Mutations in a minibinder designed against phospholipase A2

The target is phospholipase A2 from Dipnotetrapodomorpha.

Target sequence: MESVRLLLLLLFTTVSGKSHVHRRGLTELATTITCATKSSALVYLKYGCYCGLGGSGQPQDQVDWCCQKHDCCYKAASDAGCIPKLQTYSWNCVNNTVECASSQSKCAAIACKCDQELSHCLASAKYNKKHFLSLASDCGDQSPKCE

Starting binder sequence: NKVFEKYKKMLLKLLDKLEEAIANGDEEKYEEYEKEFLELLKKMRKEVDDPKQRKEIKKLIDAIEN

In silico complex, binder last:
Amino acid sequence: MESVRLLLLLLFTTVSGKSHVHRRGLTELATTITCATKSSALVYLKYGCYCGLGGSGQPQDQVDWCCQKHDCCYKAASDAGCIPKLQTYSWNCVNNTVECASSQSKCAAIACKCDQELSHCLASAKYNKKHFLSLASDCGDQSPKCE
Amino acid sequence: NKVFEKYKKMLLKLLDKLEEAIANGDEEKYEEYEKEFLELLKKMRKEVDDPKQRKEIKKLIDAIEN
């Protein structure tokens, strides 16, 4: 039994650039997404075929491709001996850009880079509400491989 | 499925409110809408007839709560 605990994070930026995001059960994945996209991470909780809880099939749009690449990044981190879903890391939100700390453990650096790339990819992709809560039947049986 | 689409529309409206709370720095409203989002998922799970959809909605509820 492997329940993925999703800790929802509210990220606020102030006029001075301070973050107001400090909530019980928050995760770095959710906070990095909110930093870059200025949106609640809940919009990606179940989107397309790959965003949120695992996935397969044909990515439906650019947002979904971002999530597919992130799943591949986590798989590569796991192959390297890390547990990215549970890995904490040091980072800063600077002008809506995720900046990973320059000196941290191998697994922290890898997890941070995966989440940074996802967050920046999502920030440049158009969100389509029609893909929110996509059905598994919309995804098909063929999945692109990780590069 | 009219029930699924009804709740999807309600959830999307809550997502808009969550984004507004983030933009305004309103932590209290964000927490209020986040709780409403979770409650709406629980209602949706009870009213949707399709077993595959109910299983998917349960996974979302578990992800938020656990």

All structures and effects on binding described here are computed predictions, not measurements.

The first candidate adds E56P and N66D to the starting design, which serves as the initial reference. Binder E56, in helix 3, grazes target K46, and the terminal N66 grazes target S3. With both mutations in place, predicted binding is weaker than for the reference. P56 rests against K46 and D66 has no stable partner, while the binder shifts and helix 1 loses contacts with target L42, L133 and L135. Proline may distort helix 3, although the two effects cannot be separated. Neither mutation is kept.

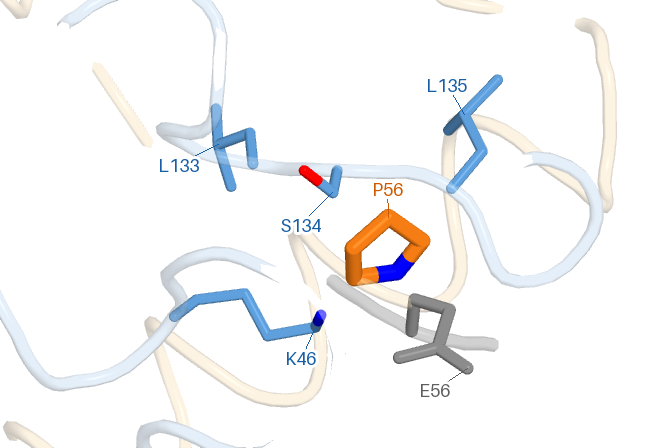
E56P near target K46, L133, S134 and L135, with the old side chain in gray, the new one in orange and target residues in blue. Dashes in these pictures mark polar contacts in a single prediction; the text counts only contacts that most of the models share.

The next candidate combines D26E, in a binder loop, with E34D in helix 2. The original residues lie at the fringes of target F12 and L42, respectively. The pair seems to diminish predicted affinity and is discarded. E26 finds no lasting contact, D34 remains marginal, and binder Y30 loses its hydrogen bond to target S40 as the binder moves. Both mutations conserve charge, so altered side-chain length may be responsible.

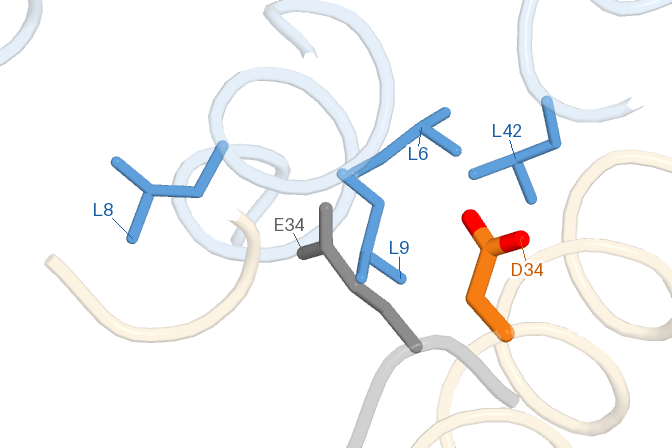
E34D with target L6, L8, L9 and L42.

L12I and L18M both fall in helix 1, where binder L12 lies against target K129 and F132, and L18 only brushes target S40 and L42. Adding them should make binding weaker, so the reference stands. M18 reaches L42, but I12 no longer touches K129 and binder L11 loses F132. Isoleucine branches closer to the backbone than leucine and may fit this site less well.

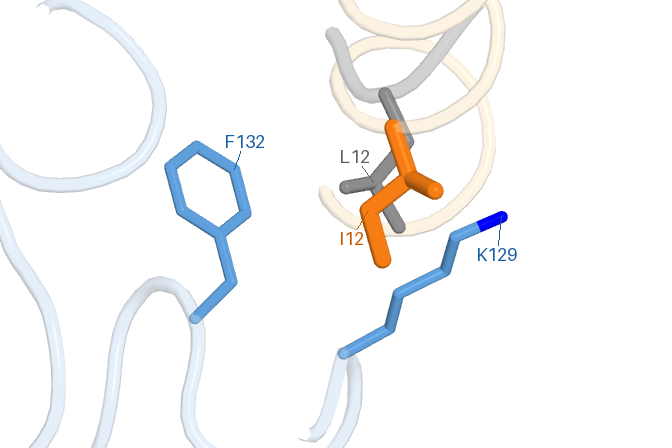
L12I with target K129 and F132.

L12Y alone puts an aromatic ring in place of the binder leucine that contacts target K129 and F132. Modelled binding is much weaker than for the reference, and the mutation is dropped. The complex cannot be placed reliably, leaving the new contacts unknown. Tyrosine may be too bulky for the space that leucine fills.

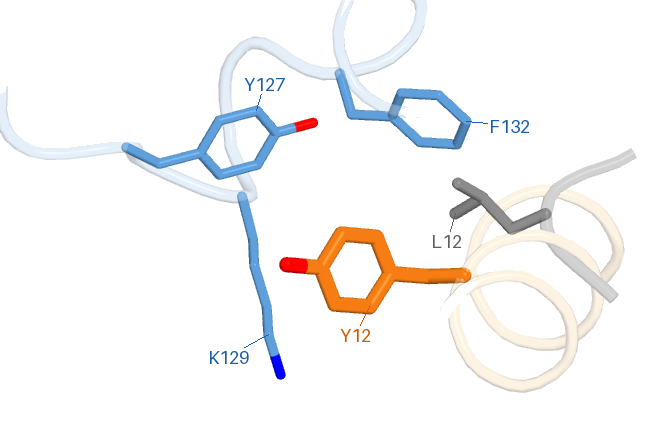
L12Y with target Y127, K129 and F132.

K8R in helix 1 is paired with L60V in helix 3. Binder K8 hydrogen-bonds to the backbone of target K130 and F132 and lies along F132 and L133, while L60 contacts target L45, K46 and L53. The pair appears to lower computed affinity and is not retained. In a shifted complex, R8 bonds to the K129 backbone instead, and the shorter V60 no longer reaches L53. Either change could account for the decline.

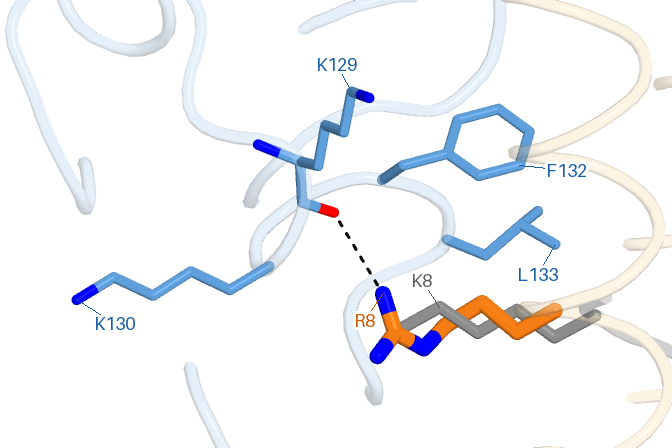
K8R with target K129, K130, F132 and L133.

E34V and I64F alter a helix 2 glutamate that skims target L42 and a helix 3 isoleucine that rests on target L42 and L45. Together they should weaken binding, and the reference is unchanged. V34 meets target L8, F64 turns to target V4 and L8, and the hydrogen bond from binder Y30 to target S40 disappears. The new nonpolar contacts apparently do not make up for those given up.

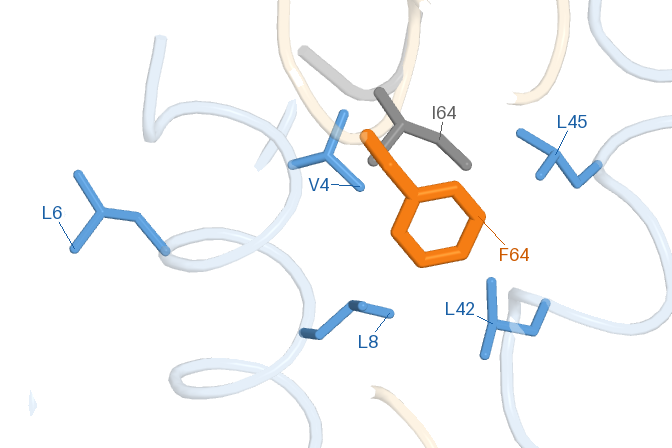
I64F with target V4, L6, L8, L42 and L45.

D16Y is tested together with N66D. Binder D16, in helix 1, forms a salt bridge with target K129, and N66 makes only a glancing contact with target S3. With these mutations, binding is predicted to be weaker, and both are set aside. No dependable arrangement of the complex emerges. Tyrosine cannot supply the charge that pairs with K129, but N66D, now present in two weaker candidates, may also contribute.

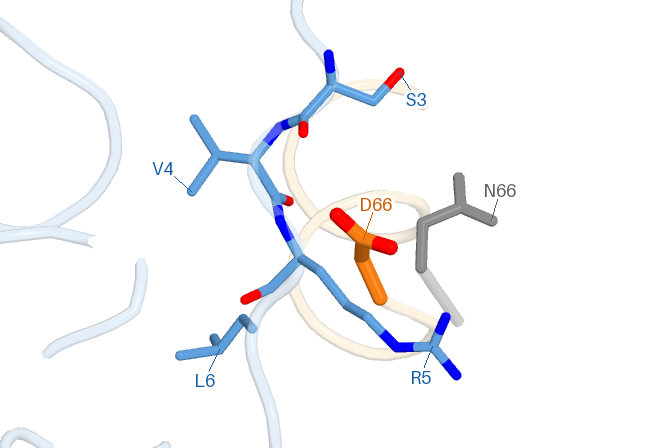
N66D, with the variant overlaid on the earlier design's pose, near target S3, V4, R5 and L6.

A21Y enlarges a helix 1 alanine that hardly reaches target F12. It seems to reduce predicted affinity and is not kept. The position of the binder becomes uncertain, and the slight original contact does not explain the loss.

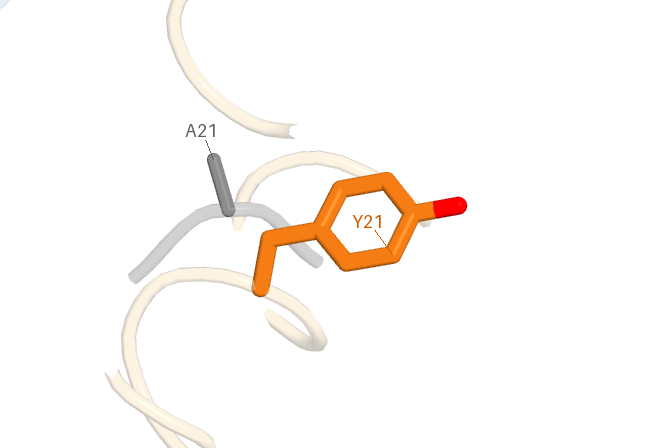
A21Y, with no target residue close enough to be drawn.

L12D introduces a negative charge where binder L12 meets target K129 and F132. This should make binding much weaker, and leucine stays. The model gives no trustworthy complex. Although aspartate could in principle pair with K129, the isoleucine, tyrosine and aspartate results together suggest that the site prefers a nonpolar side chain of leucine's shape.

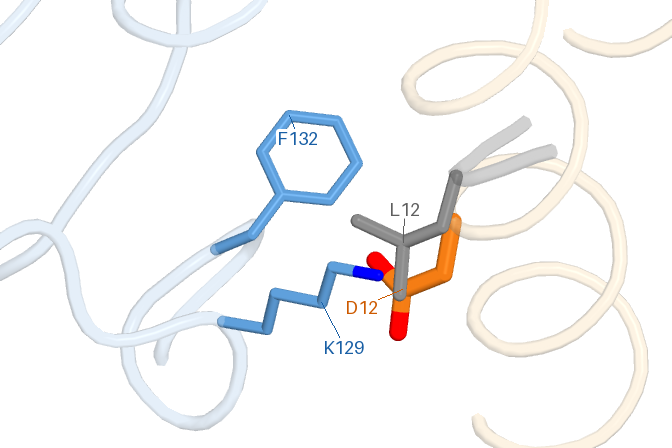
L12D with target K129 and F132.

F37M replaces the helix 2 phenylalanine that lies against target F132. With methionine here, predicted binding falls far below that of the reference, which is retained. No well-defined binding mode is found. A flexible chain may be a poor substitute for a flat, rigid ring, either against the target or between the binder's own helices.

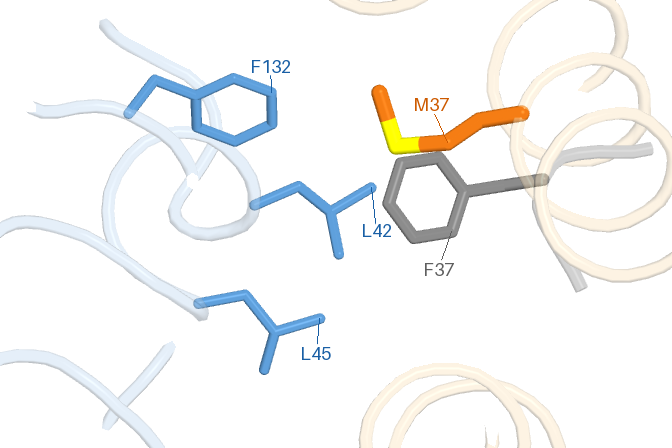
F37M with target L42, L45 and F132.

A63I enlarges a helix 3 alanine that touches target L6 and L53. The mutation seems to enhance predicted affinity greatly, and this candidate becomes the reference. I63 settles on target L45, and binder F37 now reaches that leucine too. The larger nonpolar side chain probably completes a hydrophobic cluster around L45, alongside binder L60 and I64.

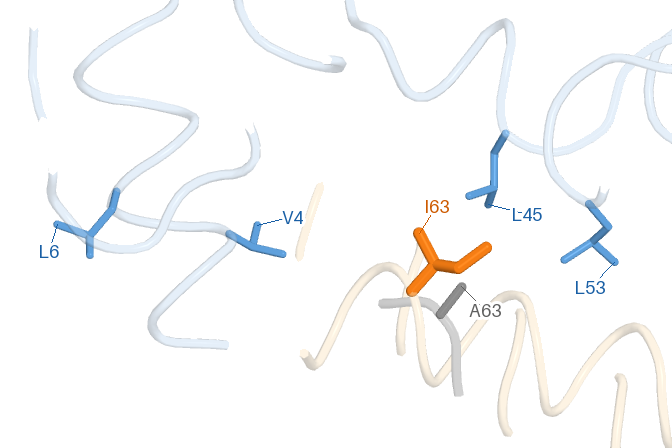
A63I with target V4, L6, L45 and L53.

K59E reverses the charge of a helix 3 lysine that, in the new reference, leans on target L53. Adding it should leave binding about the same, and it is not adopted. E59 still contacts L53, although the binder moves. The contact presumably uses the aliphatic stem common to both residues, making the terminal charge unimportant.

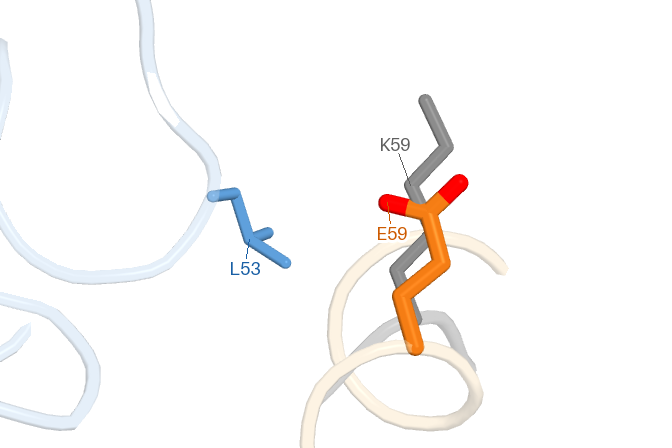
K59E with target L53.

E31D accompanies L60F. Binder E31, in helix 2, has no persistent target partner, whereas L60 sits among target L45, K46 and L53. With the pair in place, modelled binding is far weaker, and neither is carried forward. The complex is too uncertain for contacts to be assigned. Given the earlier valine candidate, leucine may be the best-fitting size at position 60, though neither replacement is tested alone.

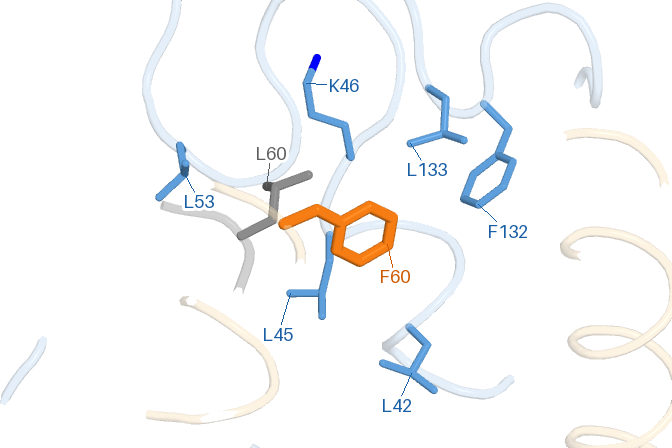
L60F with target L42, L45, K46, L53, F132 and L133.

L12Y is next applied to the reference containing I63, in which binder L12 still contacts target K129 and F132. It appears to diminish computed affinity sharply and is again dropped. Y12 keeps both partners and adds a hydrogen bond to the K129 backbone. Elsewhere, however, binder L11 loses target F132, E19 loses its hydrogen bond to target S39, and F37 loses target L45. The larger ring seems to be accommodated at the expense of the surrounding interface.

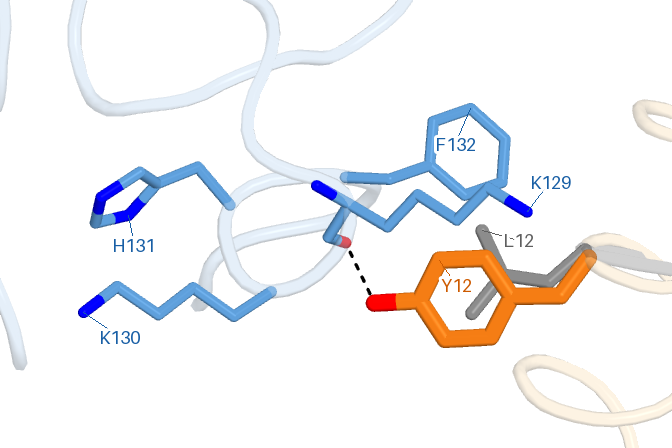
L12Y with target K129, K130, H131 and F132.

Y30W and F37Y change two aromatic residues of helix 2. Binder Y30 lies against target S40 and hydrogen-bonds to it, and F37 contacts target L42, L45 and F132. These mutations should make binding much weaker, so both are rejected. W30 holds no stable contact, and Y37 retains only L42. Tryptophan lacks the hydroxyl that probably engages S40, while an added hydroxyl at position 37 may be ill suited to its nonpolar surroundings.

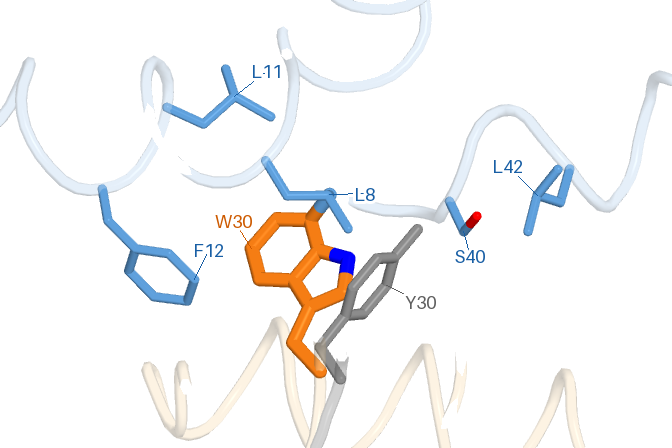
Y30W with target L8, L11, F12, S40 and L42.

L15Q in helix 1 is combined with I64M in helix 3. Binder L15 contacts target L42, V43 and F132, and I64 contacts target L42 and L45. With both in place, predicted binding is stronger, and the candidate becomes the reference. Q15 stays on V43 and gains a hydrogen bond to target Y127, while M64 keeps both leucine partners. Binder L18 picks up L42, although F37 loses L45. The new polar contact and methionine's flexibility are both plausible sources of the gain.

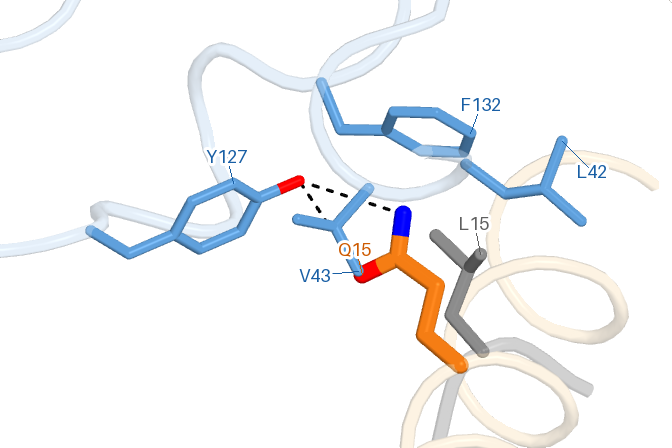
L15Q with target L42, V43, Y127 and F132.

F37L and L41I lie a turn apart in helix 2, where binder F37 now rests on target L42 and L41 just reaches target L45. The pair seems to reduce predicted affinity severely and is discarded. The binder has no reliable placement. L41I may share the responsibility, but the methionine, tyrosine and leucine candidates are all consistent with a need for an unmodified phenyl ring at position 37.

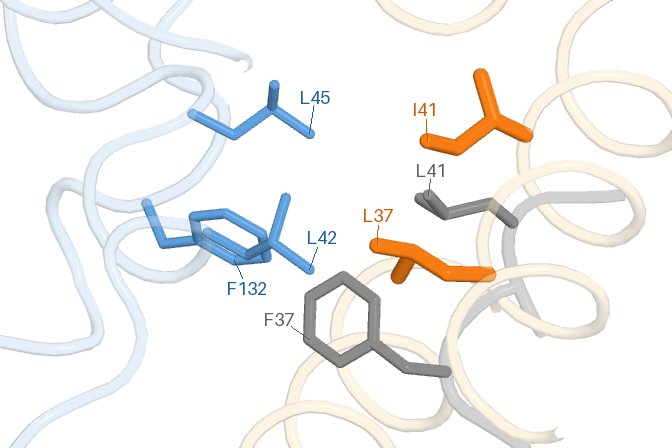
F37L and L41I with target L42, L45 and F132.

E19N is introduced with N66Q. Binder E19, in helix 1, lies against target S39 and hydrogen-bonds to both S39 and the S40 backbone, while N66 now grazes target R24. Adding the pair should make binding tighter, and both enter the reference. N19 keeps the S39 contact and the bond to the S40 backbone but gives up the bond to S39. Q66 brushes target R23 and L26, and binder I22 gains target T34. A shorter, neutral residue may let helix 1 sit closer to the serine loop, though neither mutation can be credited individually.

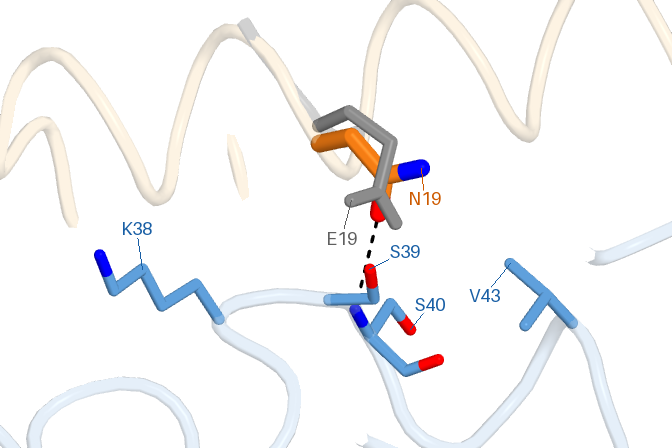
E19N with target K38, S39, S40 and V43.

Q15I is paired with I63W. Binder Q15 contacts target V43 and hydrogen-bonds to target Y127, and I63 rests on target L45. With these mutations, computed binding is weaker, and the reference is kept. I15 contacts V43 and target F132 but cannot bond to Y127, while W63 spans L45 and target L53. The salt bridge between binder D16 and target K129 is lost, as are the contacts of binder F4 with target L135 and binder L18 with target L42. Losing the Y127 bond, adding bulk at position 63, or both may unsettle helix 1.

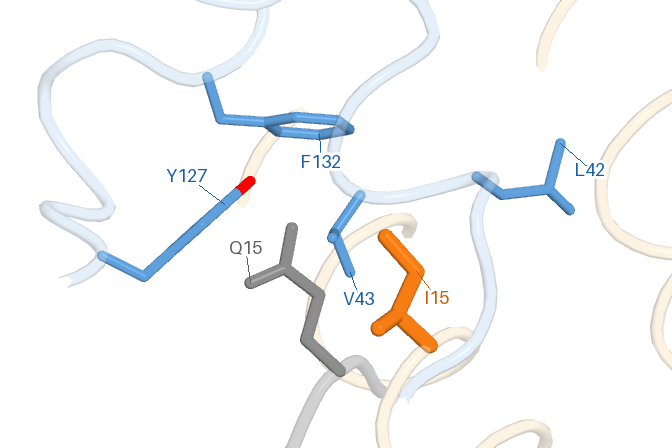
Q15I with target L42, V43, Y127 and F132.

The best design overall carries L15Q, E19N, A63I, I64M and N66Q. Its interface is modelled with confidence, and it is predicted to bind far more strongly than the starting design.

Final binder sequence: NKVFEKYKKMLLKLQDKLNEAIANGDEEKYEEYEKEFLELLKKMRKEVDDPKQRKEIKKLIDIMEQ

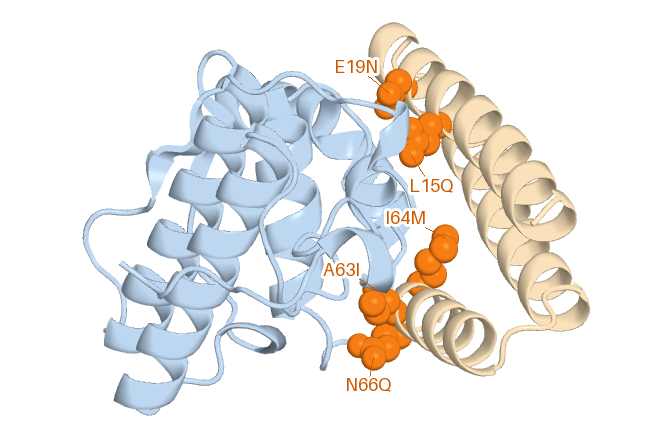
The final complex, with the target in pale blue, the binder in pale orange and side chains that differ from the start as orange spheres.

Against this target, the predictions favor nonpolar side chains of matched size on two patches. Target L42, L45 and L53 are covered by binder L18, F37, L60, I63 and M64, and isoleucine in place of alanine at position 63 gives the only large gain traceable to a single mutation. Target F132, L133 and L135 are covered by binder F4, K8, L11 and L12. Leucine at position 12 and phenylalanine at position 37 appear especially hard to replace.

Around these patches, the predictions favor specific polar partners: binder K8 for the backbone of target K130 and F132, Q15 for target Y127, D16 for target K129, and N19 and Y30 for target S40. Position 59 accepts either charge. The changes to avoid are tyrosine or aspartate at position 12 and methionine at position 37, each strongly disfavored on its own, along with tyrosine at position 21. Aromatic residues at positions 60, 63 and 64, proline at position 56 and aspartate at position 66 are also disfavored, though that evidence comes only from paired mutations.